A nanobody against SarZ, one step at a time

The surface this nanobody covers on SarZ, an HTH-type transcriptional regulator from Bacilli, is mostly helical, with a loop that carries a tryptophan. Acidic side chains lie across it, mixed with basic and hydrophobic ones.

The target sequence is: MEKNIGRLVKKASNQLGREFDQFAKPYDLTGTQMSIIDFLSHDWKEEYFQQDIEKEFNIQRSTTTVLLQRMEKKELIYRQVSQKDARQKSVHLTQKAQDLVAECRSYFQLQEKELEERFSEDEIAIFEKILDYYVKKK

The starting nanobody is: EVQLVESGGGLVQPGRSLTLSCAASGSTLSFYAVGWYRQAPGKQRELVAAIKDDDTNYADSVKGRFTISRDNAKNSIYLQMNSLRPEDTALYYCAREGLFGPSFGYWGQGTQVTVSS

In silico complex, binder last:
């Protein structure tokens, strides 16, 4: 049986996406919305903008715009004029979304533990290197 | 196992400088958000500086005095701390985001910085 690495990557991404969606569904979220909530909950940056989400998730601008509009309608995020650049609006979590951060983190921590229990650190490091190649190749 | 090892702490006089280093093994830091946190006795741990890709962020209390940098070839990050003050006294931790999200999954044991006359 021949393996198709490109197809396997796509299938793995689809499987992870379905698992995120299943976990998120009881909270009236998609897996992508849950991932964005987790991303925005972190204190790595003082302000987050739409372009940070585009870059982090490798999503086109138009798709990200629609996604954020939906999250705004669900009262998960709000936007305000940036303190550093009045021409831009920063993206912030609402209290409703903040209340969900612990659940998001719990899910990701479980996935991380499961991976580390099944594979050695050397295997995970090789996997990280290969994935980084595909994410950053231009 | 991912390991983060901090070094470069010590006792220094106010106004002096120190450079902290964090070397990683078992993981490639350049793929992740990484940063420095500190915890003073009796206080909550706080973010000092963070870097992901080309973006950096600093706590207001250290802006203009501290600089975070990354050397991908050495799989290391650094914190250049200038114009040190007694309130910078703390245990400084290197941290990396987790495999599946930016929540901190990996922490070093810390290196002590003491700023005293």
């Amino acid at each position: 049986m021949e393996k198709n690495i490109g197809r396997l990557v796509k299938k793995a991404s689809n499987q992870l996406g379905r698992e995120f969606d299943q976990f998120a569904k009881p909270y009236d979220l998609t897996g992508t919305q849950m991932s964005i909530i987790d991303f925005l909950s972190h204190d790595w940056k003082e302000e987050y903008f739409q372009q940070d989400i585009e870059k982090e998730f490798n999503i086109q601008r138009s798709t990200t715009t629609v996604l954020l509009q939906r999250m705004e309608k669900k009262e998960l995020i709000y936007r305000q004029v940036s303190q550093k650049d009045a021409r831009q609006k920063s993206v912030h979590l609402t209290q409703k979304a903040q209340d969900l951060v612990a659940e998001c983190r719990s899910y990701f921590q479980l996935q991380e533990k499961e991976l580390e229990e099944r594979f050695s650190e050397d295997e995970i490091a090789i996997f990280e290197k290969i994935l980084d190649y595909y994410v950053k190749k231009k | 196992e991912v390991q983060l090892v901090e070094s470069g702490g010590g006792l220094v006089q106010p106004g002096r400088s120190l450079t902290l280093s964090c070397a990683a093994s078992g993981s490639t830091l350049s793929f992740y958000a990484v940063g420095w946190y500190r915890q003073a006795p009796g206080k909550q741990r706080e973010l000092v500086a963070a870097i992901k890709d080309d973006d950096t962020n600093y706590a207001d209390s250290v802006k203009g005095r501290f600089t975070i940098s990354r050397d991908n070839a050495k799989n290391s990050i650094y914190l250049q701390m200038n114009s040190l003050r007694p309130e910078d006294t703390a245990l400084y931790y290197c941290a990396r985001e987790g495999l599946f999200g930016p929540s901190f999954g990996y922490w070093g044991q810390g290196t002590q910085v003491t700023v005293s006359s």

Every structure and every effect on binding here is computed rather than measured. Residues are numbered sequentially along each chain, without an antibody numbering scheme. Each step mutates the baseline, the best design so far, and is compared with it.

Do E97Q and P102S, both in the binder's CDR3, hurt or help predicted binding? Neither, so the baseline stays. Gln97 removes a negative charge near target Glu56 but finds no steady partner. Ser102 hydrogen bonds to target Asp38, while the proline's contact with target Phe39 goes and binder Ser103 loses its own bond to Asp38. The gains and losses may cancel.

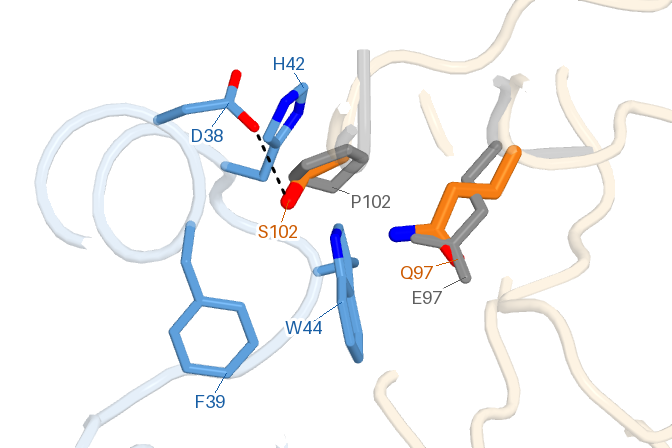
E97Q and P102S beside target Asp38, Phe39, His42 and Trp44, with old side chains gray, new ones orange and target residues blue. Dashes in these pictures mark polar contacts in a single prediction; the text goes by what most predictions agree on, which may be fewer bonds.

Is F31R in CDR1, with G98N in CDR3, an improvement or a regression in modelled binding? A regression. Phe31 rests against target Asp132, whereas Arg31 forms salt bridges with target Glu121 and Glu128. Position 98 only grazes the target either way. The pose shifts and binder Tyr32 loses its packing against Glu128, so the new salt bridges may come at the expense of fit.

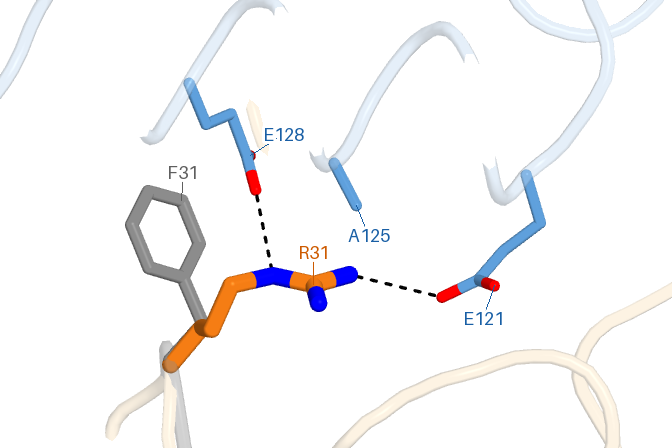
F31R near target Glu121, Ala125 and Glu128, with the old binder laid onto the new pose.

Would you rate A50D in CDR2 and L99D in CDR3 as positive, negative or null for affinity? Strongly negative, by prediction, and the binder can no longer be placed reliably. In the baseline, Ala50 lies against target Trp44, and Leu99 against target Glu112 and Glu116. Carboxylates plausibly suit neither an aromatic face nor acidic neighbours, though either mutation could dominate.

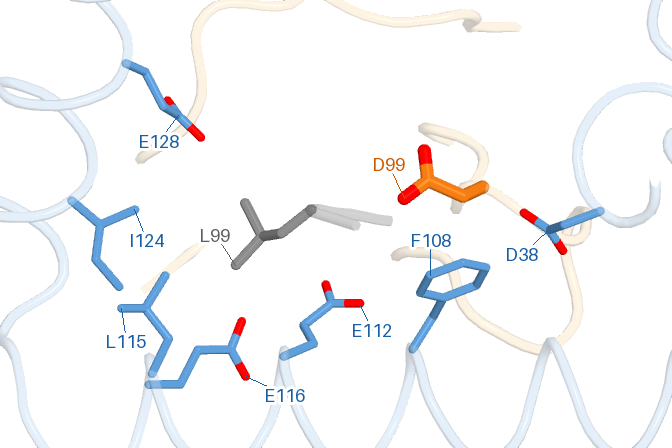
L99D laid onto the earlier pose, among target Glu112, Leu115, Glu116, Ile124 and Glu128.

Does K52G alone, in CDR2, hurt or help? It hurts predicted binding badly, leaving no dependable pose. Lys52 makes a salt bridge with target Glu56, which glycine cannot do. That pairing looks important, although glycine may also loosen the loop.

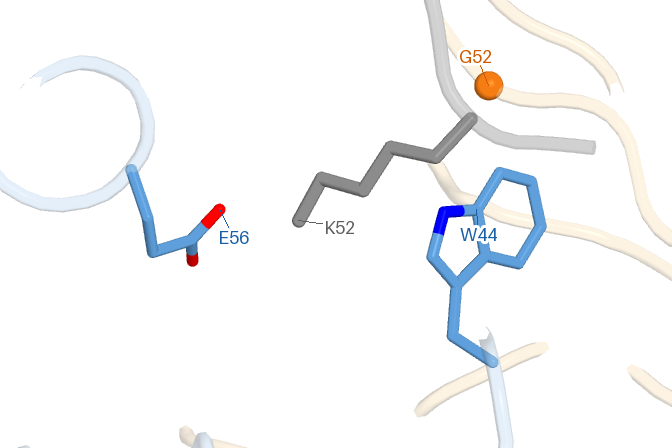
K52G with target Trp44 and Glu56.

Is the variant with V34E in CDR1 and N57R in CDR2 an advance or a setback? Neither; it is predicted to bind on par and is not kept. Val34 only brushes target Trp44, and Glu34 holds no lasting contact. Asn57 bonds to the backbone of Trp44, while Arg57 bonds to that of target Asp43 and lies along the same loop, apparently an even trade.

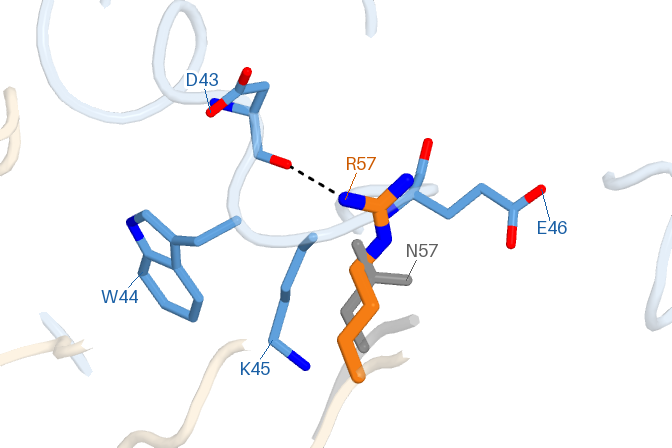
N57R along target Asp43, Trp44, Lys45 and Glu46.

Are K52N and D55E, both in CDR2, positive, negative or null for expected affinity? Heavily negative, with no trustworthy placement of the binder. Asp55 has only a glancing contact with target Lys55, while replacing Lys52 again removes the bridge to target Glu56. Given the result with glycine, the missing lysine is the likelier cause.

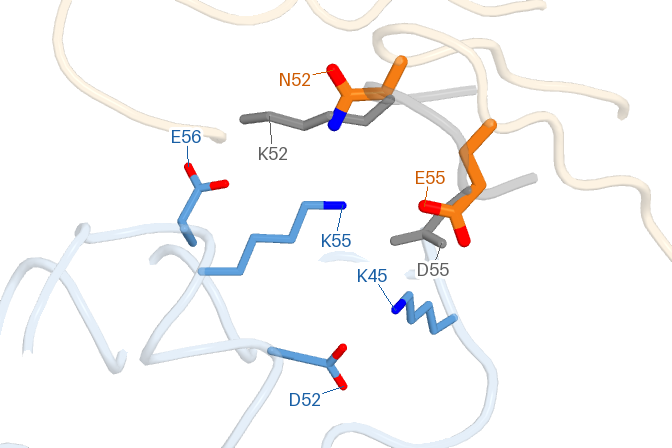
K52N and D55E near target Lys45, Asp52, Lys55 and Glu56.

Does L99Y in CDR3 hurt or help modelled binding? It helps, and joins the baseline. Tyr99 keeps the leucine's backbone hydrogen bond to target Glu112 and its packing against Glu112 and Glu116, then reaches target Leu115 and Ile124 as well. The larger ring seems to cover hydrophobic surface lying among the acids.

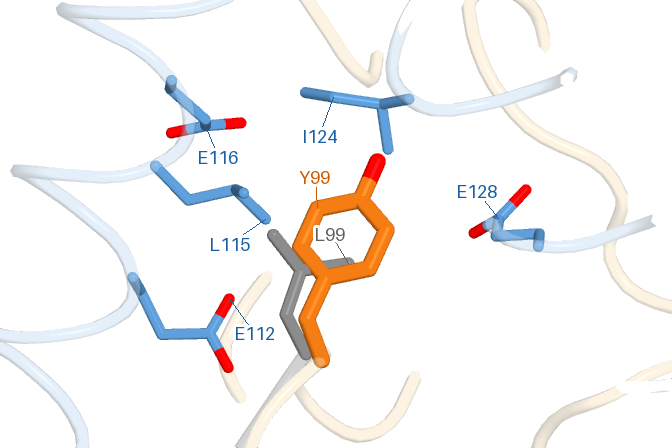
L99Y among target Glu112, Leu115, Glu116, Ile124 and Glu128.

Is Y99L with P102V an improvement or a regression? A predicted regression, so Tyr99 stays. Leucine gives up target Leu115 and Ile124, and binder Tyr106 loses its hydrogen bond to target Glu112. Val102 retains the proline's contacts and adds a backbone bond to target Asp38, which points to the reversal at 99 as the probable cost.

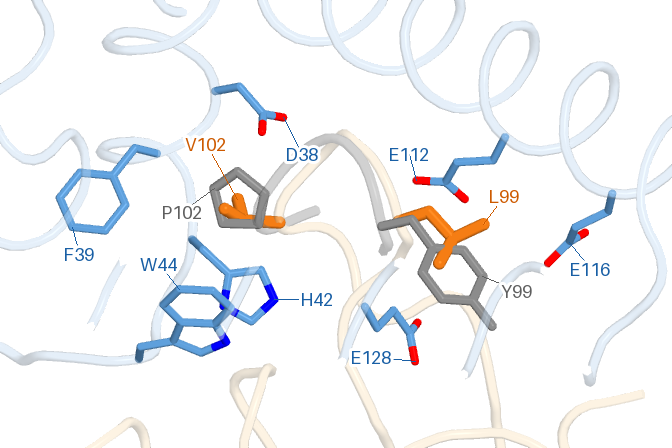
Y99L and P102V with target Asp38, Phe39, His42, Glu112 and Glu116.

How would you rate N57S in CDR2 with G101N in CDR3 for affinity? Null, most likely, as computed, and neither is kept. Ser57 preserves the bond to the backbone of target Trp44 but loses packing there and at target Lys45. Asn101 engages target Phe108 and Glu112, which glycine hardly reaches. Contact gained in one place may offset contact lost in the other.

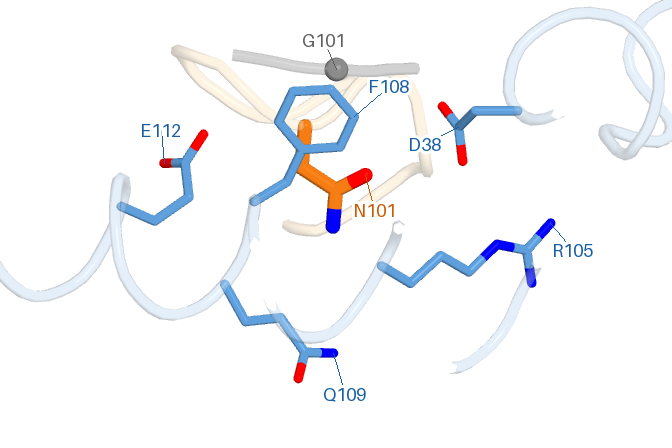
G101N near target Asp38, Arg105, Phe108, Gln109 and Glu112.

Do G26N in CDR1 and Y99R in CDR3 hurt or help? Neither, in predicted binding, and the baseline stands. Asn26 turns a faint contact with target Glu121 into a hydrogen bond. Arg99 bridges to target Glu112, Glu116 and Glu128 and still meets Ile124, but leaves Leu115. The charges are complementary, and the contacts do not explain why no gain follows.

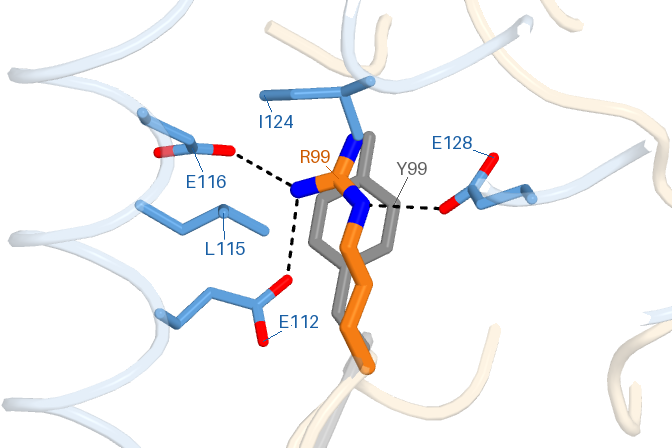
Y99R among target Glu112, Leu115, Glu116, Ile124 and Glu128.

Is S103E in CDR3 positive, negative or null for affinity? The prediction is sharply negative. Ser103 hydrogen bonds to target Asp38 and Arg105, whereas Glu103 settles on nothing, and binder Tyr37 and Ala50 lose contacts with the target's tryptophan loop. You might expect glutamate to pair with Arg105, but it may be too long for the site or be repelled by Asp38.

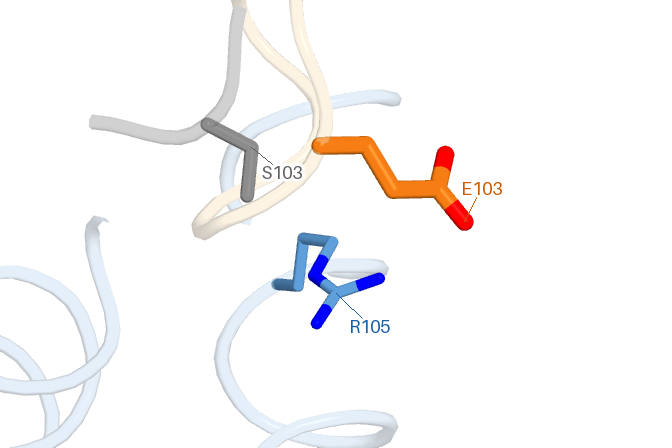
S103E near target Arg105, with the old binder laid onto the new pose.

Do P102S and G105A, both in CDR3, make an improvement or a regression? An improvement in computed binding, and both are carried forward. Ser102 keeps the proline's contacts with target Asp38, Phe39 and His42, and adds side-chain and backbone hydrogen bonds to Asp38. Binder position 105 has no stable target contact before or after, though alanine might stiffen the loop. Since P102S brings no gain alongside E97Q, serine alone cannot take the credit.

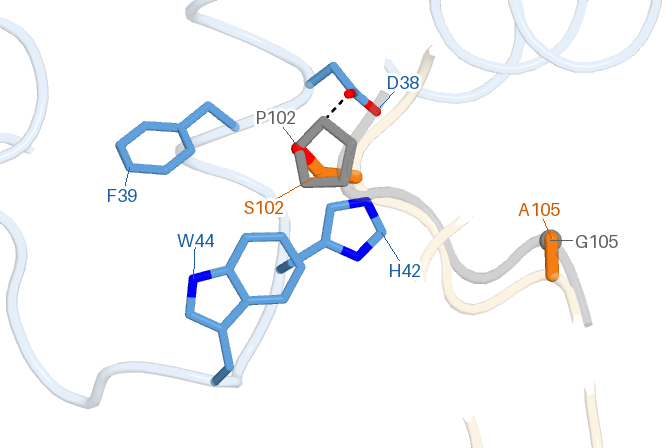
P102S and G105A with target Asp38, Phe39, His42 and Trp44.

Does Y99R hurt or help when its partner is F104V, also in CDR3? The pair helps predicted binding and becomes the baseline. Arg99 again trades the tyrosine's contact with target Leu115 for salt bridges to Glu112, Glu116 and Glu128. Val104 touches target Trp44 as phenylalanine does, and binder Tyr37, Glu97 and Ser102 now meet that residue too. A smaller side chain may let the binder close around the tryptophan, but neither mutation is tested alone.

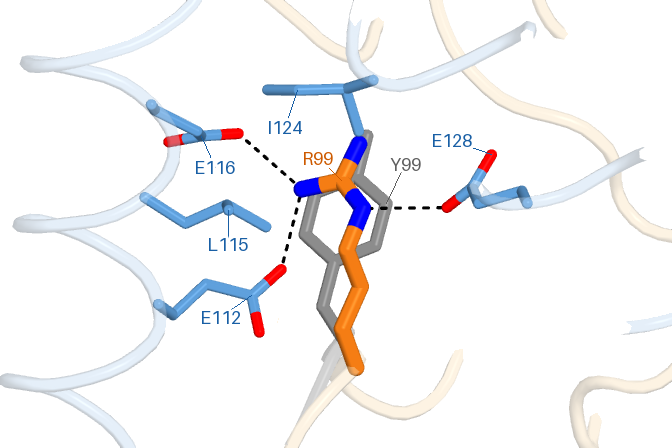
Y99R with target Glu112, Leu115, Glu116, Ile124 and Glu128.

Would you call S102G an advance or a setback? Neither; its modelled binding is on par, and serine stays. Gly102 keeps the backbone bonds to target Asp38 and Trp44 and adds one to His42. In this setting, the position appears to work mainly through its backbone.

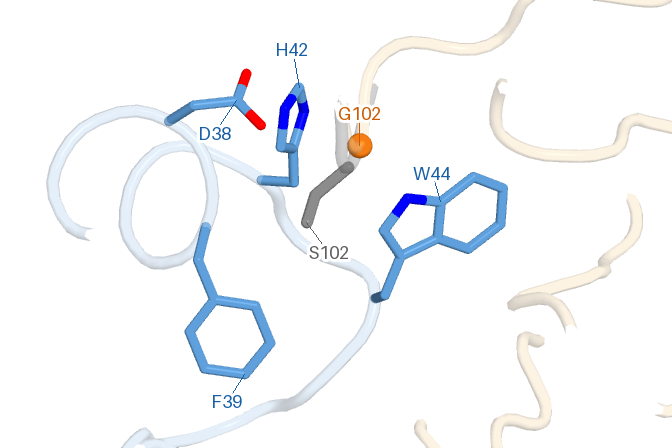
S102G beside target Asp38, Phe39, His42 and Trp44.

Are Y32F in CDR1 and V104F in CDR3 positive, negative or null for predicted affinity? Negative, most likely, so both are dropped. Phe32 still lies against target Glu128 but lacks the hydroxyl that bonds to it. Phe104 adds contact with target His42, while binder Tyr37 and Ser102 lose their hold on Trp44. Either loss could account for the decline.

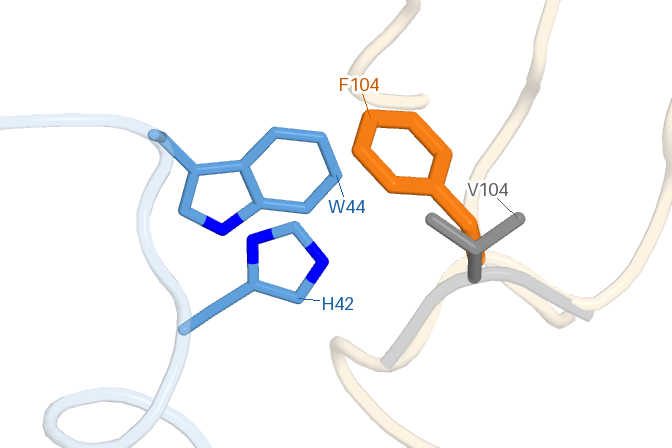
V104F with target His42 and Trp44.

Do the charge-preserving mutations K52R in CDR2 and E97D in CDR3 hurt or help? They hurt expected binding. Arg52 keeps the bridge to target Glu56 and leans on Trp44, while position 97 turns from Trp44 to target His42. Binder Tyr37, Ser102 and Val104 all lose contacts with Trp44, suggesting that shape matters here as well as charge.

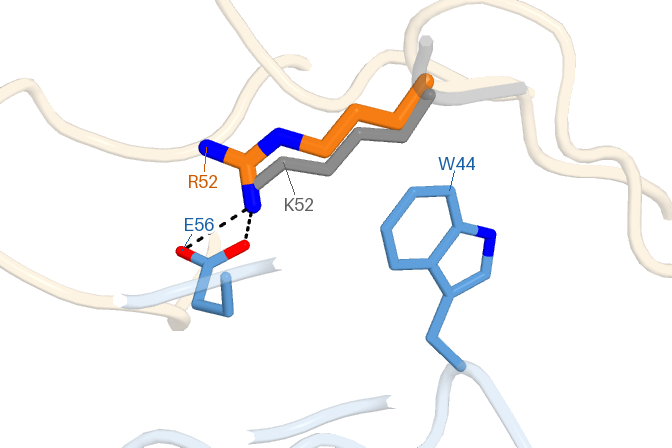
K52R with target Trp44 and Glu56.

The best design overall carries L99R, P102S, F104V and G105A, all in CDR3. It is predicted to bind far better than the start, with a confidently modelled interface.

Its sequence is: EVQLVESGGGLVQPGRSLTLSCAASGSTLSFYAVGWYRQAPGKQRELVAAIKDDDTNYADSVKGRFTISRDNAKNSIYLQMNSLRPEDTALYYCAREGRFGSSVAYWGQGTQVTVSS

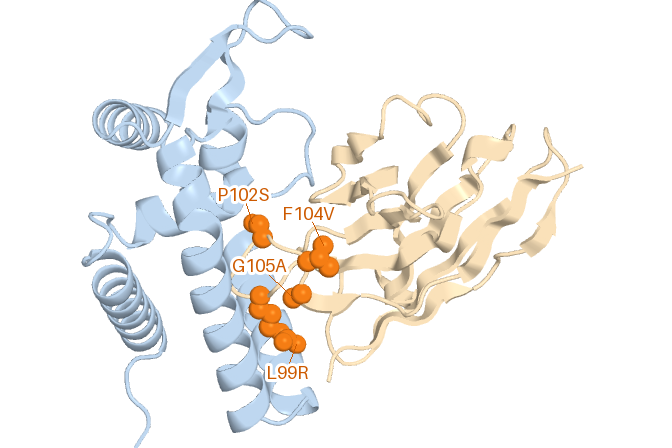
The whole final complex, with the target pale blue, the binder pale orange and side chains that differ from the start as orange spheres.

What, then, does SarZ want from a binder? The predictions favor a long side chain at binder position 99, tyrosine or arginine, that reaches target Ile124 among the acids Glu112, Glu116 and Glu128. Beside it, binder Phe100 covers target Phe108 and Leu115, while binder Tyr32 and Tyr106 offer hydroxyls to the acids. They also favor lysine at 52, facing target Glu56, and a close fit around target Trp44 from binder Ala33, Tyr37, Ala50 and Val104. Small residues suit the nearby stretch of CDR3: serine or glycine at 102, serine at 103 and, in that company, alanine at 105.

The predictions argue against replacing Lys52, putting glutamate at 103, or placing aspartates at 50 and 99 together. They also counsel caution with new contacts, even salt bridges, that come with a shifted pose or a looser fit around the tryptophan.